Target, a response regulator receiver domain-containing protein from Bauldia litoralis: MKRTAGGPLSGLSVLIVEDEFLIAVEAQRIIEEAGAASAWPVNSVDAARKHLANQSVDVVILDMRLGDGDSGGLMAELLACGTPFVIASGLAMTHSHAAVVVMKPYRDIDLVDAILATMASSRNS

Starting design, a 76-residue minibinder: DERERLVALIRRTFPDAEARRDALEAGLGDDGIFGFLHILYRRSREAARALRDFYREHPGAGRLLRQVAREELAAQ

Structure prediction before any mutation:
């Protein structure tokens, strides 16, 4: 049972879509230590879709360079459903659609701030 | 010694041999180390953290995990 009370991500369920294991589990650690209710890493778009079909998720951390190559399709699905997401990128790029981006390798605070930023943006109706 | 630690983690997390076999077979599927992380995480966050720590200490953990899993399945 997780005992981190009152952290900035308290109560959130986070899906981490990242095919590099060390990166995925470091993100999981950061998110758990920030108080999240769950941080679930998957290594492909197909695995992410299966998880989203079966579980409620508050925010998705989406790596744009996944091995199965369909990150753009998943991003479109998240946009259509209104599910907040953060793009994790190893390239210095910014999407013109006001997507929240965190650069890899990111510091703990950078990932947490990106999650909070995308959650705040999606709350506007 | 790292091998024995990994075997101990697997057996401690899944003391029942049938459940252990099913978990190992599922974990060897597409990406064994992610599969094992999922199985451990659902069973015990503490076990999942132990796998993460083990992997940090041992960069070849994915290969070792597959080797250990095959040996555990063969040893039944």
């Amino acid at each position: 049972m997780k005992r981190t009370a009152g952290g900035p991500l308290s109560g959130l369920s986070v899906l981490i879509v990242e095919d590099e294991f060390l990166i995925a589990v470091e993100a999981q650690r950061i998110i758990e230590e920030a108080g999240a209710a769950s941080a679930w890493p998957v290594n492909s778009v197909d695995a992410a879709r299966k998880h989203l079909a079966n579980q409620s998720v508050d925010v998705v951390i989406l790596d744009m360079r996944l091995g199965d190559g369909d990150s753009g399709g998943l991003m479109a699905e998240l946009l259509a459903c209104g599910t907040p997401f953060v793009i994790a990128s190893g390239l210095a790029m910014t999407h013109s659609h006001a997507a929240v981006v965190v650069m890899k390798p990111y510091r703990d605070i950078d990932l947490v701030d990106a999650i909070l930023a995308t959650m705040a943006s999606s709350r506007n109706s | 010694d790292e091998r024995e630690r990994l075997v101990a983690l697997i057996r401690r997390t899944f003391p029942d041999a049938e459940a252990r076999r099913d978990a190992l077979e599922a974990g060897l599927g597409d990406d064994g180390i992610f599969g094992f992380l999922h199985i451990l995480y659902r069973r015990s966050r503490e076990a999942a953290r132990a796998l993460r720590d083990f992997y940090r200490e041992h960069p070849g953990a994915g290969r070792l995990l597959r080797q250990v899993a095959r040996e555990e399945l063969a040893a039944q």

The site on the target spans a helix carrying Phe21, Leu22, Val25, Glu26, Gln28 and Glu32, a strand running from Ala39 to Val42, and nearby residues including Asn43 and Ala47. All structures and outcomes described here are computed predictions, not measurements. Each round makes replacements in the binder, working from the current lead, the best design so far.

## Round 1: Positions 41 and 52

Changing tyrosine 41 to asparagine and arginine 52 to threonine ranks worse than the starting design, which stays the lead. Neither design can be placed reliably on the target, so contacts offer no explanation.

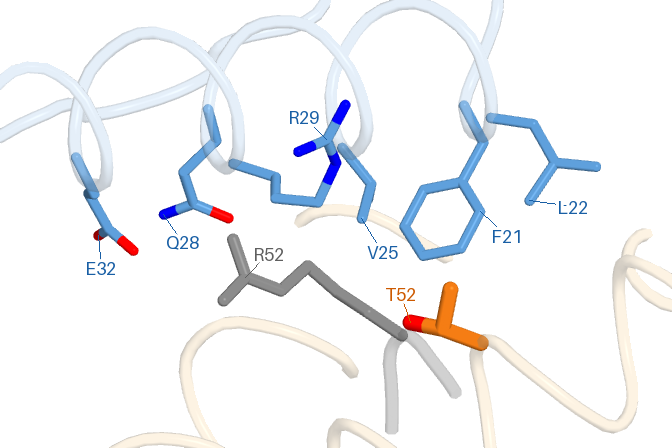
Arginine 52 to threonine near target Val25, Gln28 and Glu32, with the old side chain in gray, the new one in orange and target residues in blue. Dashes in these pictures mark polar contacts in a single prediction; only those that persist from model to model count as bonds in the text.

## Round 2: Positions 31, 33, 41 and 55

Aspartate 31 to serine, isoleucine 33 to histidine, tyrosine 41 to asparagine and tyrosine 55 to phenylalanine are together computed to be unfavorable. The binder's placement remains too uncertain to interpret, and the set is dropped.

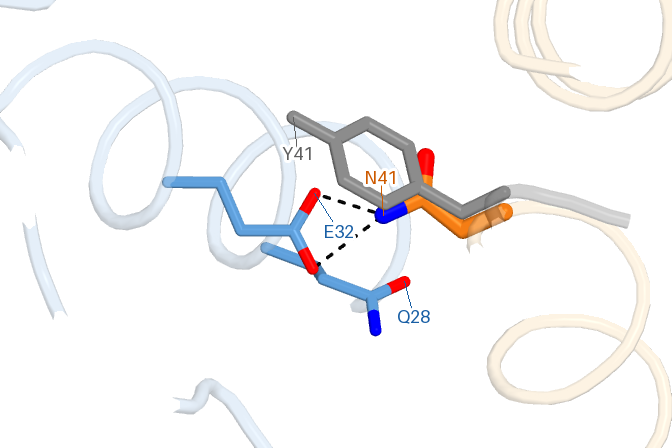
Tyrosine 41 to asparagine near target Gln28 and Glu32, with the old binder laid onto the new pose.

## Round 3: Position 2

Glutamate 2 to proline ranks far better and gives a new lead. The binder now has a defined position on the target, yet its Pro2 makes no lasting contact there. Proline often suits the start of a helix, so it may help the binder's first helix fold, but the interface does not explain the gain.

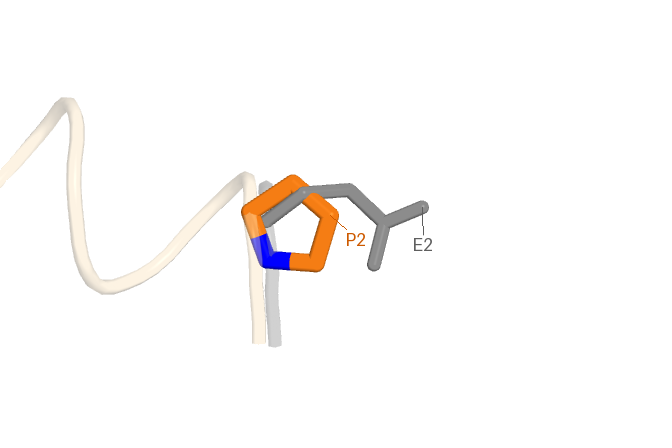
Glutamate 2 to proline, with no target residue close enough to draw.

## Round 4: Positions 33, 37 and 41

With isoleucine 33 to valine, leucine 37 to glutamine and tyrosine 41 to arginine, all in the binder's third helix, predicted affinity rises. All three are kept.

Binder Val33 rests against target Phe21, as isoleucine did. Binder Gln37 also stays on Phe21, exchanges target Pro41 for Val25 and adds a hydrogen bond to Gln28. The old tyrosine lay against target Gln28 and Ser38 through Trp40, hydrogen bonding to the Ala39 backbone. Arginine leaves that strand, hydrogen bonds to Gln28 and forms a salt bridge with target Glu32.

Elsewhere, binder Arg42 leaves target Trp40, and binder Arg52 loses its bonds to Gln28 and Glu32 and approaches the like-charged target Arg29. The new polar contacts may outweigh these costs, though no single replacement can be credited.

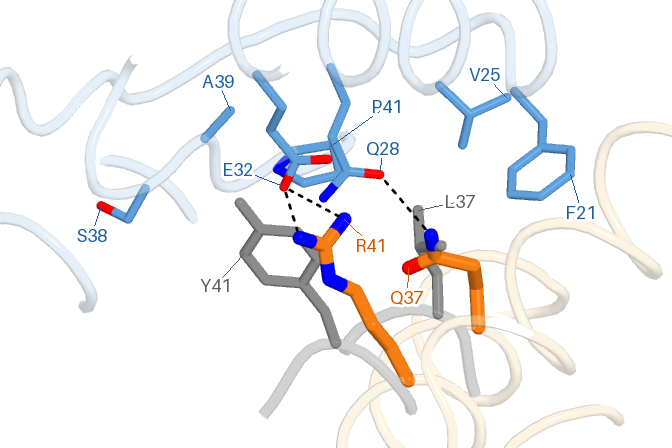
Tyrosine 41 to arginine and leucine 37 to glutamine, with target Phe21, Val25, Gln28 and Glu32.

## Round 5: Position 33

Returning valine 33 to isoleucine is expected to reduce affinity, so valine stays. Both touch target Phe21, but binder Arg41 loses its hydrogen bond to target Gln28. The extra carbon may shift how the helix sits.

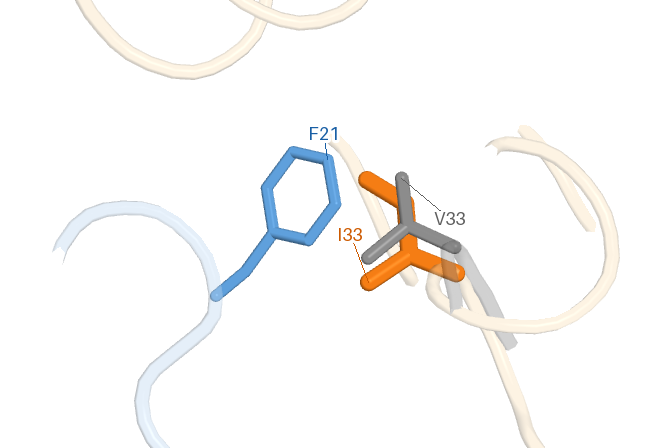
Valine 33 to isoleucine beside target Phe21.

## Round 6: Position 31

Aspartate 31 to glutamate, in a binder loop, is predicted to stabilize the complex and is carried forward. Aspartate only grazed target Asn43, whereas glutamate makes a backbone hydrogen bond with it and lies against target Ala47. Binder Arg52 also no longer sits close to target Arg29. Since the charge is unchanged, longer reach or a different loop shape is the likely cause.

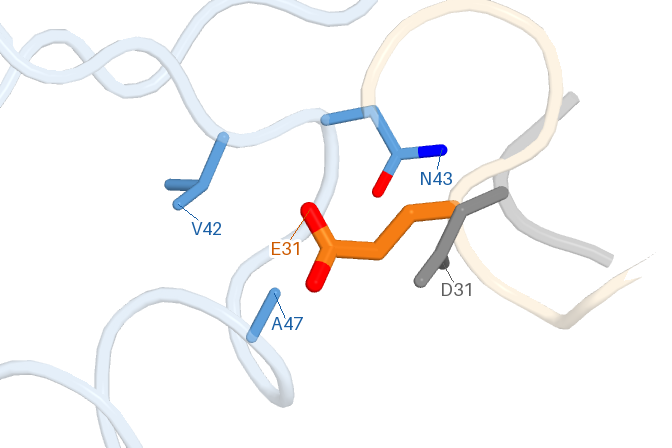
Aspartate 31 to glutamate, with target Val42, Asn43 and Ala47.

## Round 7: Position 33

Valine 33 to threonine ranks far worse and is discarded. The contact with target Phe21 persists, and the two side chains are nearly the same shape. Threonine, however, has a hydroxyl in place of a methyl, which is probably costly to bury against an aromatic ring.

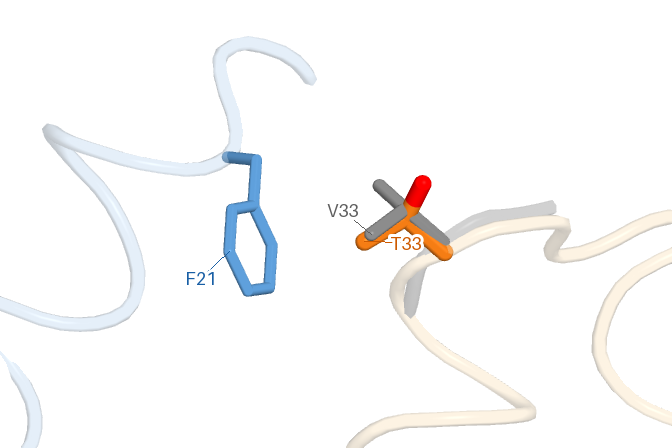
Valine 33 to threonine beside target Phe21.

## Round 8: Positions 27 and 66

Glycine 27 to alanine with arginine 66 to lysine is computed to be favorable, and both join the lead. These positions, in the binder's second and fifth helices, have no stable contact with the target before or after. Alanine favors helices more than glycine does, which could help, but the two effects are not separated.

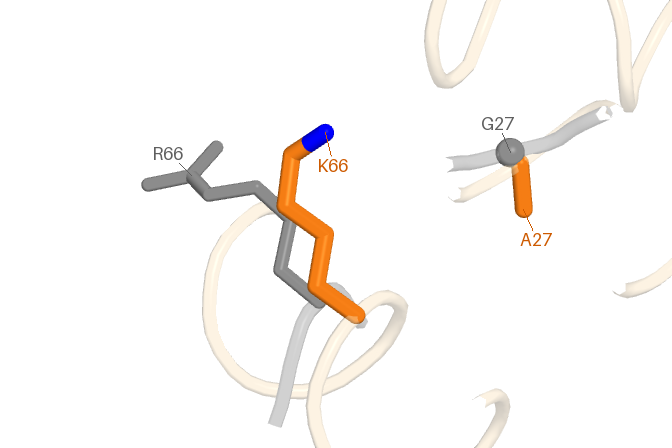
Glycine 27 to alanine and arginine 66 to lysine, with no target residue near enough to show.

## Round 9: Position 30

Aspartate 30 to proline leaves predicted affinity about the same, and the current lead is retained. Either loop residue only brushes target Asn43.

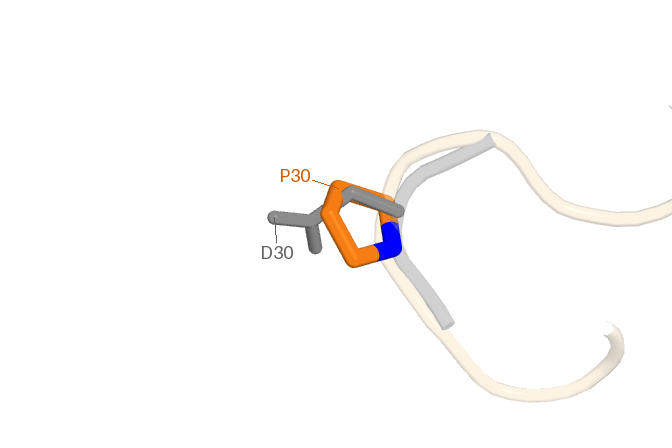
Aspartate 30 to proline, with no target residue within drawing range.

## Round 10: Positions 33, 34, 45 and 52

After valine 33 to glycine, phenylalanine 34 to tyrosine, arginine 45 to aspartate and arginine 52 to lysine, predicted affinity falls sharply. None is kept.

Glycine all but loses contact with target Phe21. Aspartate removes the salt bridge from binder position 45 to target Glu32, and binder Gln37 loses its hydrogen bond to target Gln28. These losses apparently outweigh several gains: binder Tyr34 keeps the ring's packing and hydrogen bonds to the backbone of target Glu18, Glu20 and Phe21, binder Lys52 stays on Val25 while pairing with target Glu26, and binder Arg41 bonds to Gln28. New polar contacts do not guarantee a better ranking.

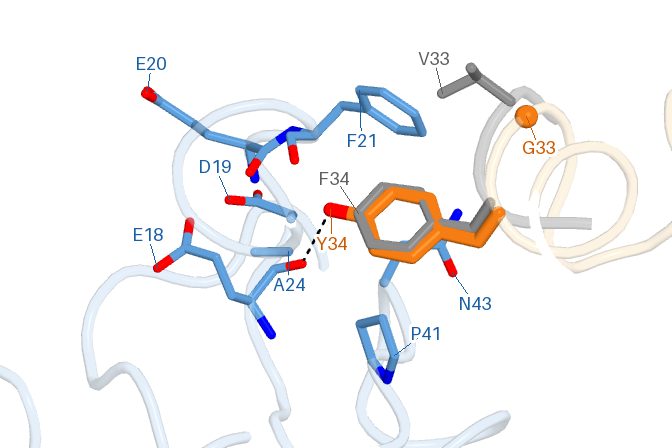
Phenylalanine 34 to tyrosine and valine 33 to glycine, with target Glu18, Asp19, Glu20 and Phe21.

## Round 11: Positions 38 and 56

Histidine 38 to glutamate and arginine 56 to threonine are predicted to destabilize the complex greatly, so the lead stands. The histidine lay against target Trp40 and Pro41, hydrogen bonding to Trp40 and to the Pro41 backbone, while glutamate hardly reaches Trp40. The arginine covered target Leu22 and paired with Glu26, whereas the short, neutral threonine only skims Leu22. The bond from binder Gln37 to target Gln28 also disappears. Either replacement could account for much of the loss.

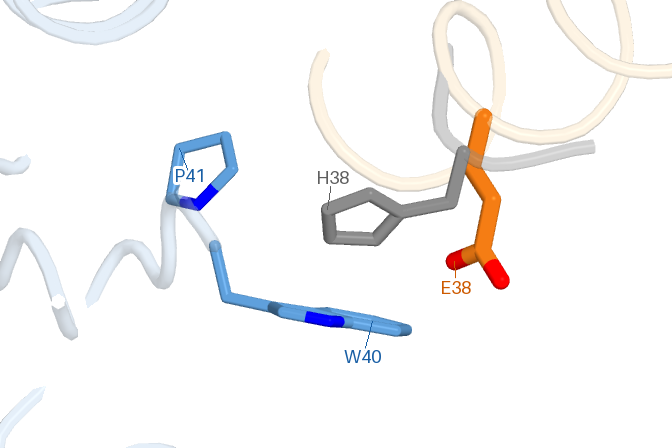
Histidine 38 to glutamate, with target Trp40 and Pro41.

## Round 12: Positions 30, 37, 39 and 42

Combining aspartate 30 to proline, glutamine 37 to tyrosine, isoleucine 39 to alanine and arginine 42 to glutamate is expected to enhance affinity. This becomes the current lead.

Binder Tyr37 preserves glutamine's contact with target Phe21 and its hydrogen bond to Gln28, and adds packing against Val25 and Gln28. A ring tipped with a hydroxyl plausibly suits this partly nonpolar, partly polar patch. Binder Pro30, neutral when tried alone, now makes a backbone hydrogen bond with target Asn43. Binder positions 39 and 42 have no steady partner on the target before or after. The gain belongs to the set as a whole.

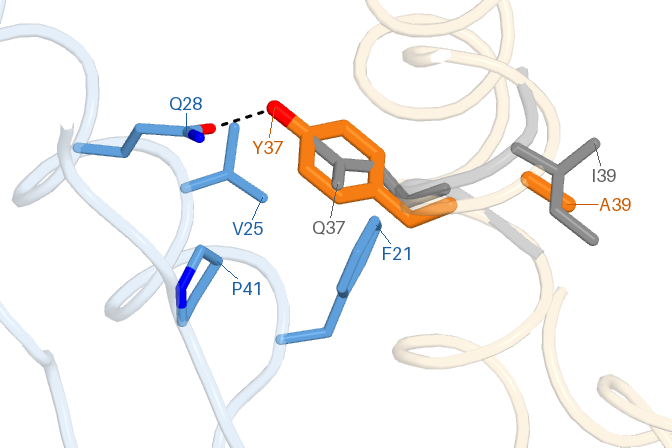
Glutamine 37 to tyrosine and isoleucine 39 to alanine, with target Phe21, Val25, Gln28 and Pro41.

## Round 13: Positions 37, 41 and 55

The design with tyrosine 37 to phenylalanine, arginine 41 to leucine and tyrosine 55 to phenylalanine ranks worse and is set aside. Binder Phe37 keeps its packing and reaches target Pro41, but has no hydroxyl for Gln28. Binder Leu41 meets target Trp40 in place of the Glu32 salt bridge, and binder Phe55 holds target Phe21 but loses Leu22.

The binder loop also loses its hydrogen bonds to target Asn43, binder His38 slips off Pro41, and binder Arg52 nears Arg29 again. The added nonpolar contact seems a poor exchange for the polar bonds.

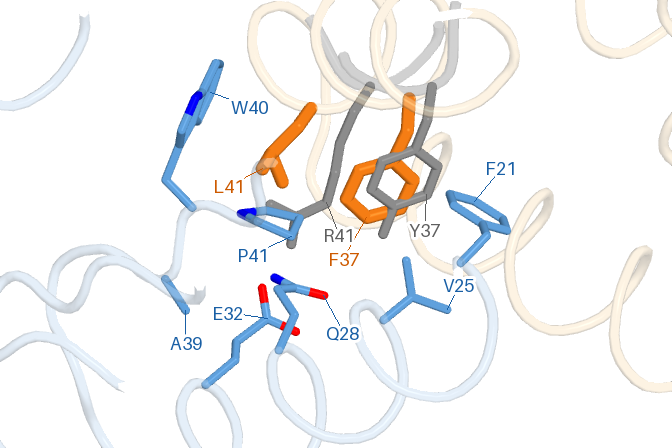
Tyrosine 37 to phenylalanine and arginine 41 to leucine, with target Gln28, Glu32, Trp40 and Pro41.

## Round 14: Position 34

Phenylalanine 34 to isoleucine is computed to be roughly neutral, and phenylalanine stays. Isoleucine retains target Pro41, Val42 and Asn43 while giving up Asp19, Phe21 and Ala24. This suggests that nonpolar packing on the strand side is enough here.

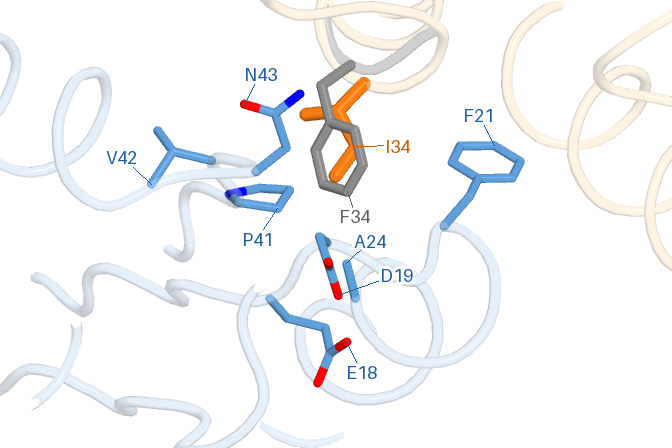
Phenylalanine 34 to isoleucine among target Asp19, Phe21, Ala24, Pro41, Val42 and Asn43.

## Round 15: Positions 33, 41, 45 and 56

Valine 33 to tyrosine, arginine 41 to histidine, arginine 45 to lysine and arginine 56 to phenylalanine are computed to be strongly unfavorable together, and are not adopted.

The salt bridges to target Glu32 and Glu26 vanish: binder His41 moves to target Trp40, binder Lys45 finds no steady partner despite its charge, and binder Phe56 keeps only Leu22. Binder Tyr33 still meets target Phe21, but binder Leu51 no longer does, and binder His38 loses its Trp40 hydrogen bond and Pro41 packing. Lost charge pairing and crowding around Phe21 may both contribute.

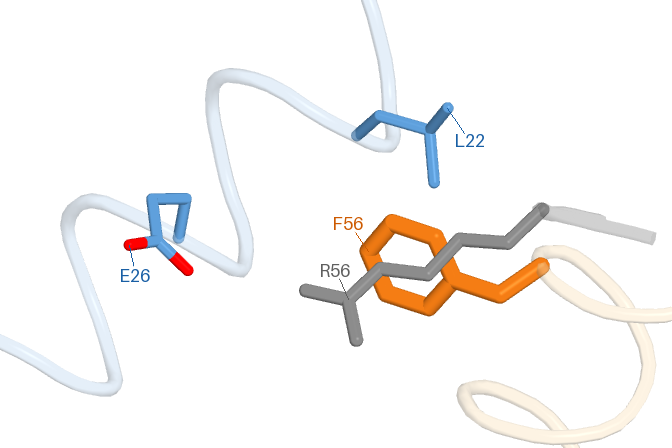
Arginine 56 to phenylalanine, with target Leu22 and Glu26.

## Round 16: Position 55

On its own, tyrosine 55 to phenylalanine ranks about the same, leaving the lead unchanged. Both rings lie against target Phe21 and Leu22, so the hydroxyl appears dispensable. The loss in round 13 therefore more likely stems from binder position 37 or 41.

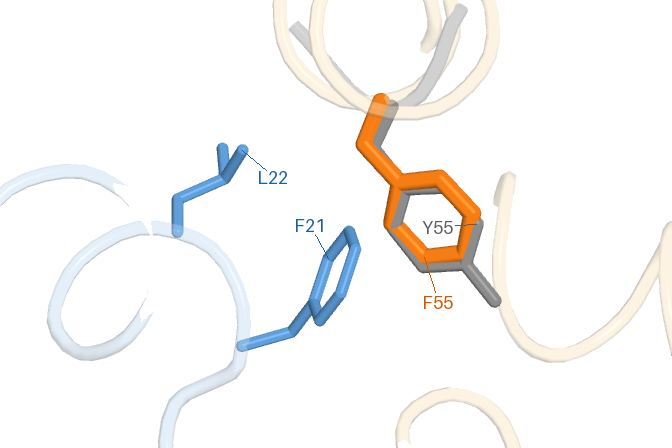
Tyrosine 55 to phenylalanine, with target Phe21 and Leu22.

## What the predictions favor

The best design comes from round 12 and ranks far better than the start, with a confidently predicted interface: DPRERLVALIRRTFPDAEARRDALEAALGPEGVFGFYHALRERSREAARALRDFYREHPGAGRLLKQVAREELAAQ

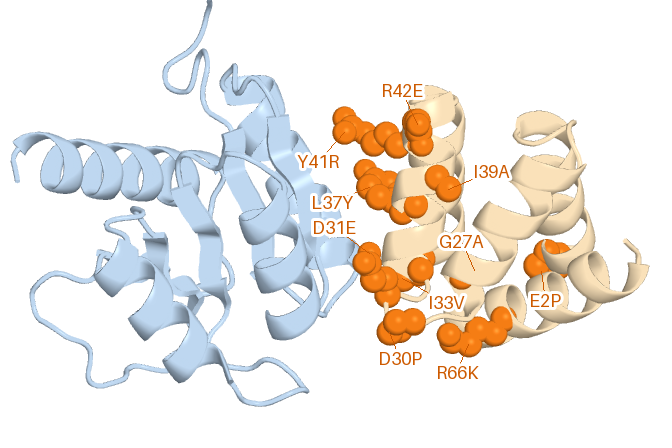
The final complex, with the target in pale blue, the binder in pale orange and side chains that differ from the start as orange spheres.

The predictions favor a nonpolar cluster around target Phe21, supplied by binder Val33, Phe34, Tyr37, Leu51 and Tyr55. Position 33 is demanding, with small, nonpolar valine preferred to isoleucine and strongly preferred to threonine. Position 34 tolerates isoleucine, and position 55 phenylalanine.

Around this cluster, the favored binder offers Tyr37 to target Gln28, His38 to target Trp40 and Pro41, and a loop with Glu31 to target Asn43 and Ala47. Binder Arg52 covers target Val25, arginines 41 and 45 pair with target Glu32, and arginine 56 pairs with target Glu26. Apart from Glu31, support for these residues comes from combined replacements. Binder Pro2 is also strongly favored, although it lies outside the interface.

On these predictions, the changes to avoid are added bulk or polarity at binder position 33, loss of the hydrogen bonding groups at 37 and 38, and removal of the arginines that face the target's glutamates.